Side-chain replacements in a nanobody against Mini-ribonuclease 3

The target was Mini-ribonuclease 3 from Bacillota.

Target sequence: MKTFQLRGKSEEDKCNNNSTDINMISPLALAYMGDAVFELFVREYLVRRHAASVNKLHREAIKYVKAGSQAKVARRIKDFLSEEELWIMKRGRNQKSSTPKNADMVEYRHATGFEALIGFLYYQNRIERMVEIMEKSMSILDQSDERERQNET

Starting nanobody, numbered sequentially along the chain: DVQLVESGGGLVQPGGSLRLSCAASGFTSSTYLMSWFRQAPGKEREFIGAITLREGIKYYADSEKGRFTISRDNSKNTLYLQMNSLRPEDTAVYYCAAEDLHKDNDDGDPDYWGQGTLVTVSS

The predicted pose of the binder on its target:
Amino acid sequence: MKTFQLRGKSEEDKCNNNSTDINMISPLALAYMGDAVFELFVREYLVRRHAASVNKLHREAIKYVKAGSQAKVARRIKDFLSEEELWIMKRGRNQKSSTPKNADMVEYRHATGFEALIGFLYYQNRIERMVEIMEKSMSILDQSDERERQNET
Amino acid sequence: DVQLVESGGGLVQPGGSLRLSCAASGFTSSTYLMSWFRQAPGKEREFIGAITLREGIKYYADSEKGRFTISRDNSKNTLYLQMNSLRPEDTAVYYCAAEDLHKDNDDGDPDYWGQGTLVTVSS
């Protein structure tokens, strides 16, 4: 998959030291971009696999991009991630939106962590890794589909 | 349980250098983040930098550019903080901390803390 690449802050990183590889844009800004990138990936995935109406494609896309699904991915994908990727996802989850909370808010925070990871990889121009993670995410969600098989809980 | 013991603090003159050590034990997984923090009298605890345990990826607070270096000894699970060009405002208690990257903690604070070691920079 080819995505837009922001040009950018090139020449910022003097990679002799590892310290600058973890400095980043706000976790919320990363999640903002990651949301769009993941949605694009899901839509392309579905259009390529289904000869279906736009209404059906929309309903199927929601099953992947909704916060509950992203939260499930965030919890189940951890063994697939590097330490850096785990840390970025955790930072996105621990972004304080500061509302008192119920289970929906915990789910939202995990989804934000997943989106921040995608946004981070996008800004780092690590497109191959980003796609690999998104493909694994789809596999996780497809395997947990109750209509087929339950291997869950 | 993870245990962290800092050492190496003391009195040093402005412009001097000091290396702090943090001996760690009790890790239950391979994916921890080890960090240095400090707390000056009357101030909130301040992040200095971190290193991932397995892959060695380093992260520094912007405010500490160039004077402090984090490293670790893979064979001993020991974290180091090399502090150079010390100034009186670096006077603080320095803490080692650890956090399991697989754990779903929701407050963003490290799970484990050492007792701290005092660094005093005085002319």

All structures and binding outcomes here were computational estimates, and none was measured in an experiment.

Round 1. K58L replaced a lysine in the binder's CDR2 that had no stable contact with the target. Predicted binding was about the same, so the starting design remained the template, the best design so far. Leucine made no lasting contact either, and binder E55 lost its hydrogen bond to the backbone of target E83. Position 58 probably contributed little to the interface.

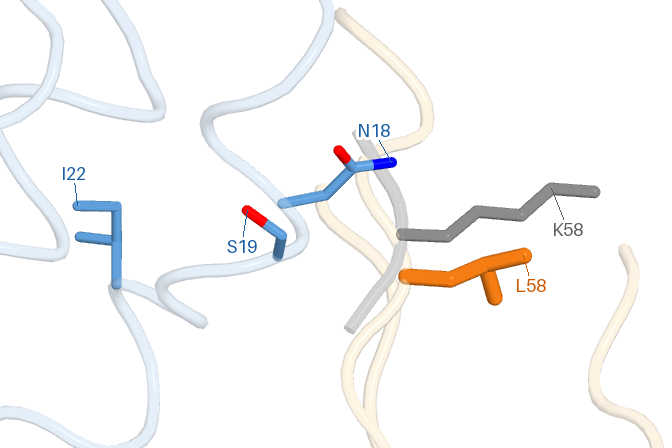
Binder K58L near target N18, S19 and I22, with the old side chain gray, the new one orange and target residues blue. Throughout, dashed lines are the polar contacts of just the one model drawn; a bond that most other predictions lack is treated as absent in the text.

Round 2. K58N put a small polar residue in place of the same noncontacting lysine. Again, predicted binding hardly moved. Asparagine did not engage the target, suggesting that side-chain chemistry mattered little here. Elsewhere, binder D106 gained a hydrogen bond to target H110, while binder D104 stopped packing against H110 and binder N105 lost its bond to target N94.

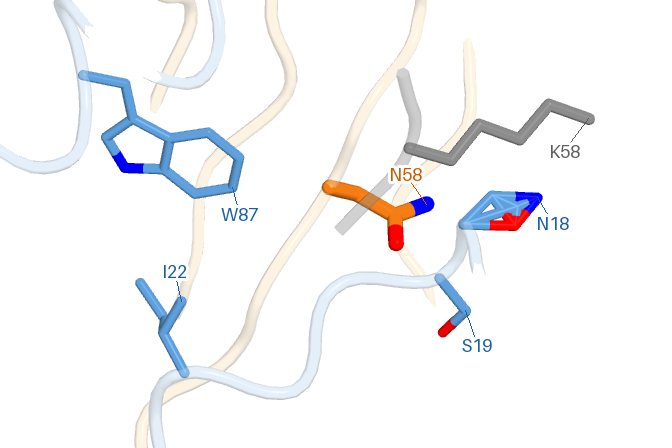
Binder K58N with target N18, S19, I22 and W87.

Round 3. H102R changed a CDR3 histidine that lay against target K78, bonded to it through the binder backbone, and hydrogen-bonded to target D79. Predicted binding was essentially unchanged. Arginine formed a salt bridge with D79 and packed against target L86, but the K78 contacts disappeared, as did binder T31's packing on target E83. The gains and losses probably offset each other.

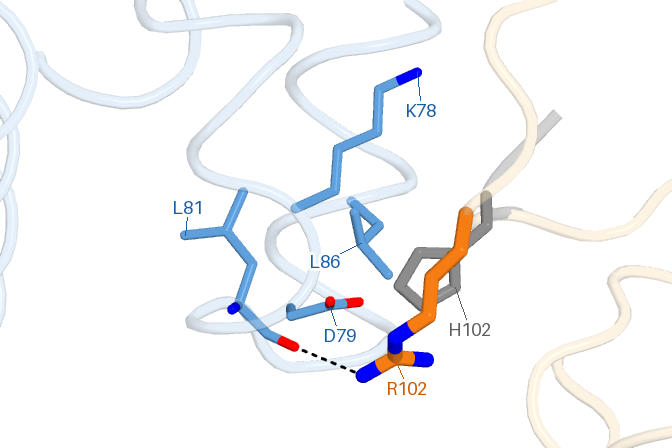
Binder H102R with target K78, D79, L81 and L86.

Round 4. T52H replaced a CDR2 threonine that packed against target E83 and hydrogen-bonded to it. The variant had weaker predicted binding and was set aside. It could not be placed reliably on the target, so its contacts were unknown. The histidine ring may have been too large for the space beside E83.

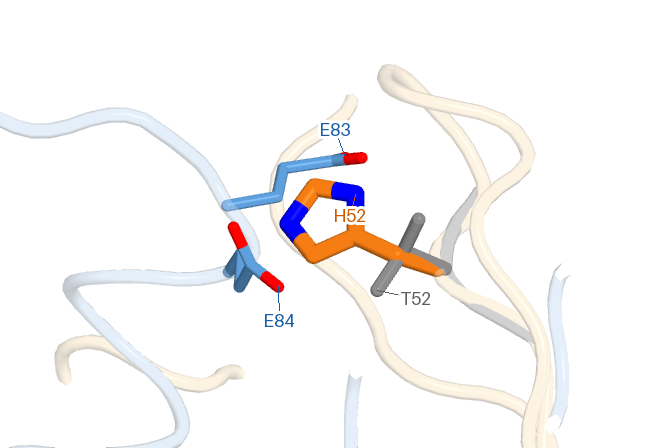
Binder T52H laid onto the template's pose, beside target E83 and E84.

Round 5. N105Y altered a CDR3 asparagine that hydrogen-bonded to target N94 and, through its backbone, to target R93. Predicted binding stayed about level. Tyrosine found no stable partner, and binder T31, E55 and L101 lost contacts with target E83. However, binder F47 now packed against target W87 and the backbone of binder G108 bonded to target K90, which may have compensated.

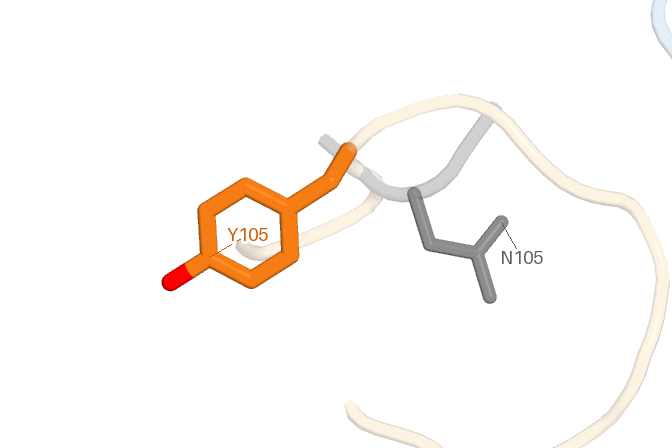
Binder N105Y, with the old binder laid onto the new pose and no target residue near enough to draw.

Round 6. G56P replaced a CDR2 glycine that only grazed target E83. There was little change in predicted binding, and the starting design was still the template. Proline made no persistent contact. Binder Y59 gained packing against target R91, perhaps balancing the hydrogen bonds lost from binder T52 and E55 to target E83 and from binder H102 to target K78.

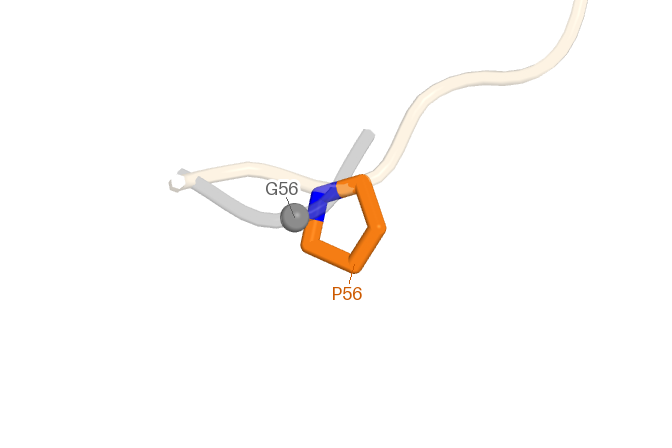
Binder G56P, with no target residue close enough to show.

Round 7. T31A shortened a CDR1 threonine that rested against target E83. Predicted binding became much stronger, and this variant became the template. Alanine kept the packing, while the backbones of binder Y32 and L53 gained hydrogen bonds to E83. Binder H102 traded its bond to target D79 for packing, and binder T52 and N105 lost bonds to target E83 and N94, respectively. The smaller side chain probably let E83 settle closer to the loop backbones, whose NH groups make good partners for a carboxylate.

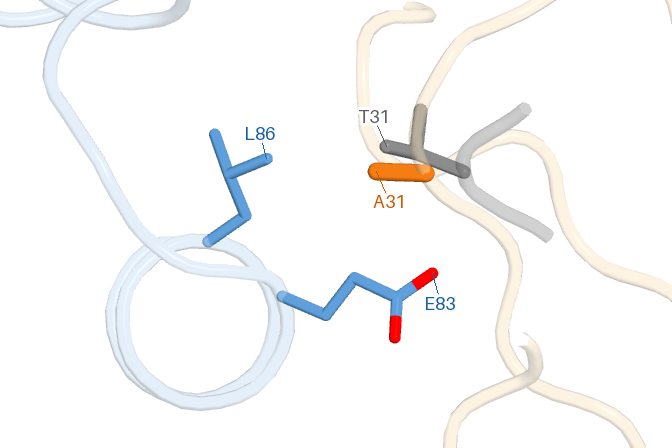
Binder T31A beside target E83 and L86.

Round 8. D107P replaced a CDR3 aspartate that had no lasting contact with the target. The result was stronger predicted binding, and the template now carried both T31A and D107P. Proline packed against target W87, K90, R91 and N94, although binder E99 lost its packing on K90 and binder N105 its backbone bond to target R93. The compact, nonpolar ring likely suited the tryptophan and the hydrocarbon stems of lysine and arginine. It may also have stiffened the loop.

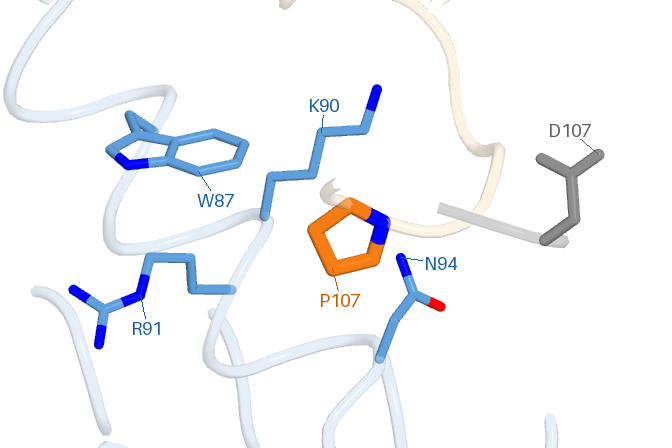
Binder D107P with target W87, K90, R91 and N94, the old binder laid onto the new pose.

Round 9. E55N changed a CDR2 glutamate that packed against target S82 and E83 and hydrogen-bonded to the backbones of target E83 and E84, despite lying near E83's negative charge. Predicted binding was far weaker. Asparagine kept only the bond from its own backbone to E83, and binder A31, Y32 and L53 lost their E83 contacts too. Glutamate's reach to the target backbone apparently mattered more than any charge repulsion.

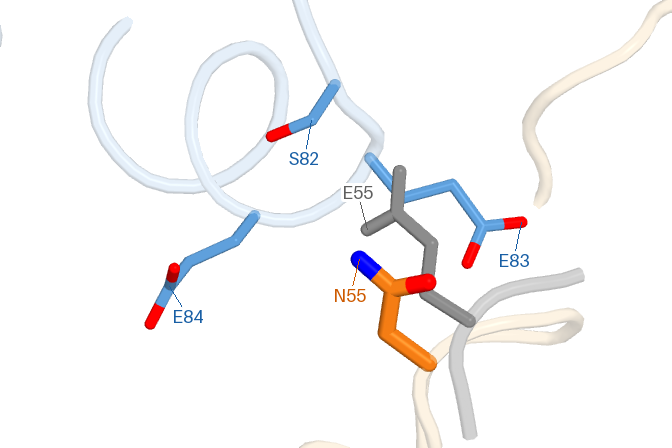
Binder E55N beside target S82, E83 and E84.

Round 10. P107Y put tyrosine in place of the CDR3 proline that sat against target W87, K90, R91 and N94. This greatly weakened predicted binding, so proline stayed. Tyrosine held none of those contacts, and binder N105 lost a hydrogen bond to K90. Since neither aspartate nor tyrosine engaged this patch, proline's shape or backbone constraint seemed to be what counted.

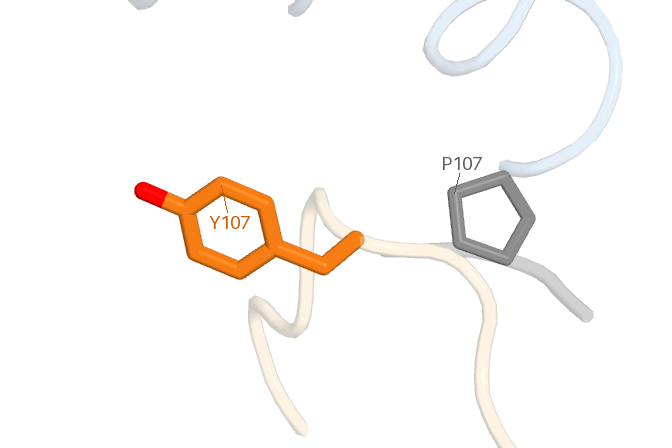
Binder P107Y, with the old binder laid onto the new pose and no target residue within drawing range.

Round 11. L101W enlarged a CDR3 leucine nestled against target E83, L86 and W87. Much weaker predicted binding followed. The modelled complex was too uncertain to reveal new contacts. A plausible explanation was that leucine already filled the available space, leaving no room for an indole ring.

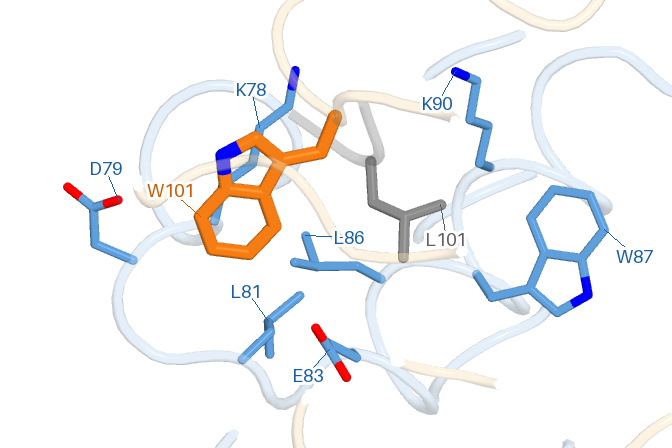
Binder L101W laid onto the template's pose, among target residues including E83, L86, W87 and K90.

Round 12. N105Y was made on the current template, where this CDR3 asparagine hydrogen-bonded to target K90 and, through its backbone, to target N94. Predicted binding was far weaker, in contrast to round 5. Tyrosine merely brushed target R93 and N94. Binder K103 lost its backbone bond to K90, binder D104 its salt bridge with R93, and binder P107 its packing on target W87. The starting design had apparently been able to rearrange around tyrosine, whereas the one carrying A31 and P107 could not do so without cost.

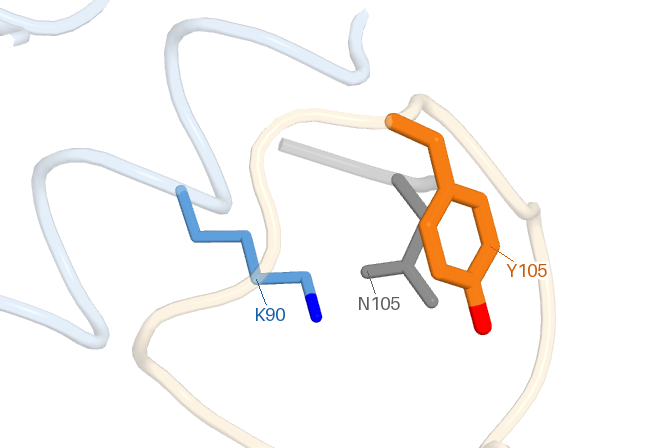
Binder N105Y beside target K90.

Round 13. Y32K replaced a CDR1 tyrosine whose backbone hydrogen-bonded to target E83. Predicted binding weakened sharply. Lysine preserved that bond but formed no salt bridge. In CDR3, H102 lost packing against target L86 and K103 lost a backbone bond to target R93, while other contacts appeared. These shifts did not clearly explain so large a drop, though the tyrosine ring may have supported the binder's own loops.

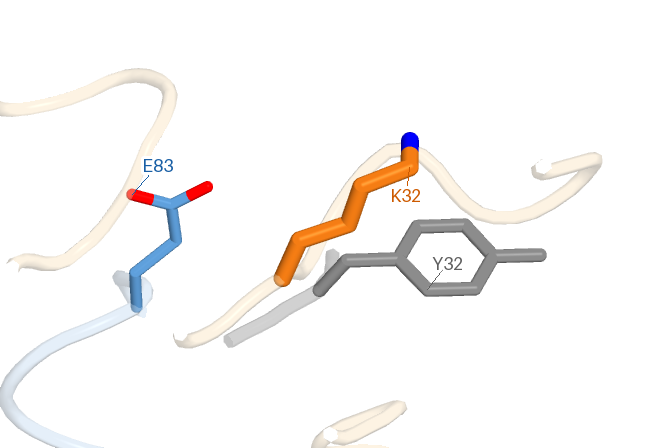
Binder Y32K beside target E83.

Round 14. A31R exchanged the CDR1 alanine that packed against target E83 for arginine. The variant was predicted to bind much more weakly. Arginine hydrogen-bonded to the backbones of target K78 and L81 and packed against target E83 and L86, but binder Y32 lost its backbone bond to E83 and binder H102 its packing on L86. Together with round 7, this suggested that position 31 needed to be small so that its neighbors could reach the target.

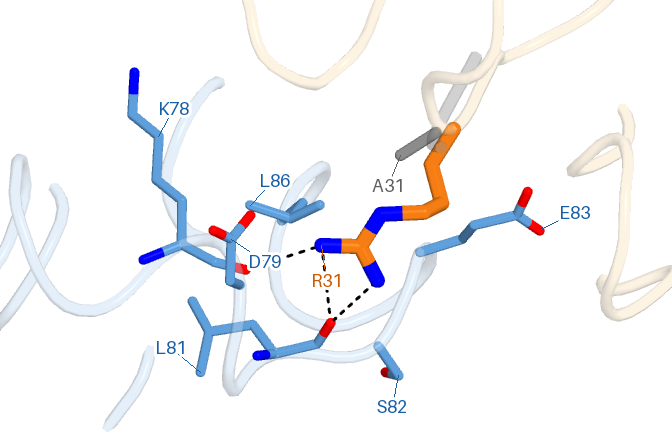
Binder A31R among target residues including K78, L81, E83 and L86.

Round 15. T52K replaced the CDR2 threonine that lay against target E83. Predicted binding was weaker, and the template was kept. Lysine formed a salt bridge with E83 and packed against it and target W87, but the binder shifted position. Its framework residues R45, E46 and F47 met the target at S97 or T99, while binder A31, Y32 and L53 lost their hold on E83. As with histidine, extra bulk probably disrupted the fit, even with a complementary charge.

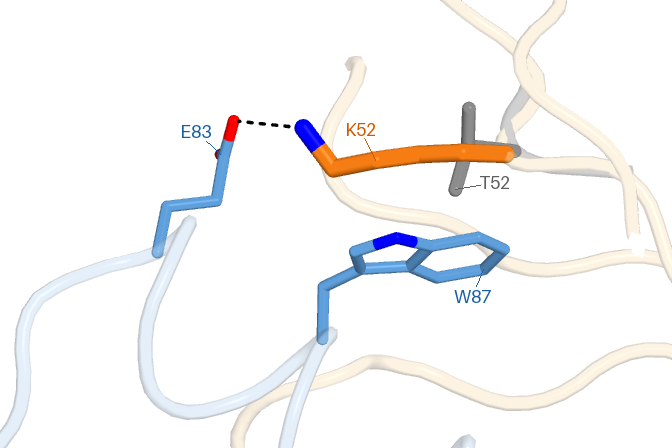
Binder T52K with target E83 and W87, the old binder laid onto the new pose.

The best design overall carried T31A and D107P. Its interface was modelled with confidence, and its predicted binding was much stronger than that of the starting nanobody.

Final sequence: DVQLVESGGGLVQPGGSLRLSCAASGFTSSAYLMSWFRQAPGKEREFIGAITLREGIKYYADSEKGRFTISRDNSKNTLYLQMNSLRPEDTAVYYCAAEDLHKDNDPGDPDYWGQGTLVTVSS

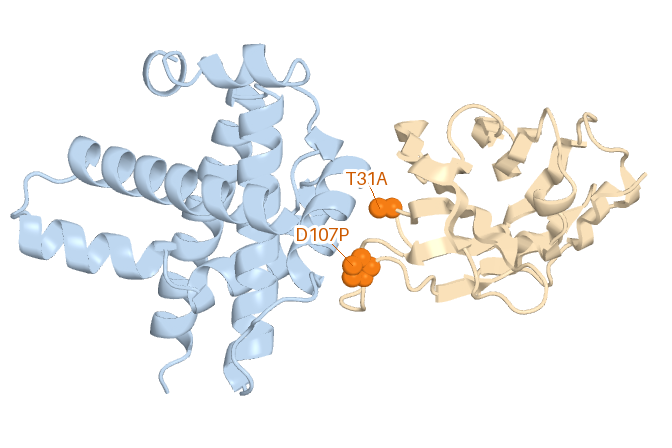
The final complex, with the target pale blue, the binder pale orange and the side chains changed by T31A and D107P as orange spheres.

The predictions favored a binder that fitted closely around target E83, offering it backbone hydrogen bonds from Y32, L53 and R54. Among the residues tried, that fit was best served by a small alanine at binder position 31, a compact threonine at 52 and a glutamate at 55 long enough to reach the target backbone. Tyrosine was preferred to lysine at binder position 32, for reasons the contacts left unclear.

Around target W87, the predictions favored nonpolar packing of modest size, with leucine at binder position 101 and proline at 107, alongside binder L33 and Y59. The target's basic residues were met by polar CDR3 side chains. Binder N105 hydrogen-bonded to target K90, binder E99 formed a salt bridge with K90, and binder D104 paired with target K78 and R93, although neither acid was varied. Binder positions 56, 58 and 102 tolerated the replacements tried on the starting design without a clear gain.

The replacements to avoid, according to the predictions, were bulky ones at binder positions 31, 52, 101 and 107, tyrosine at 105 in the final template, and the shorter asparagine at 55. A new salt bridge or hydrogen bond did not strengthen predicted binding when it came at the expense of the backbone contacts around target E83.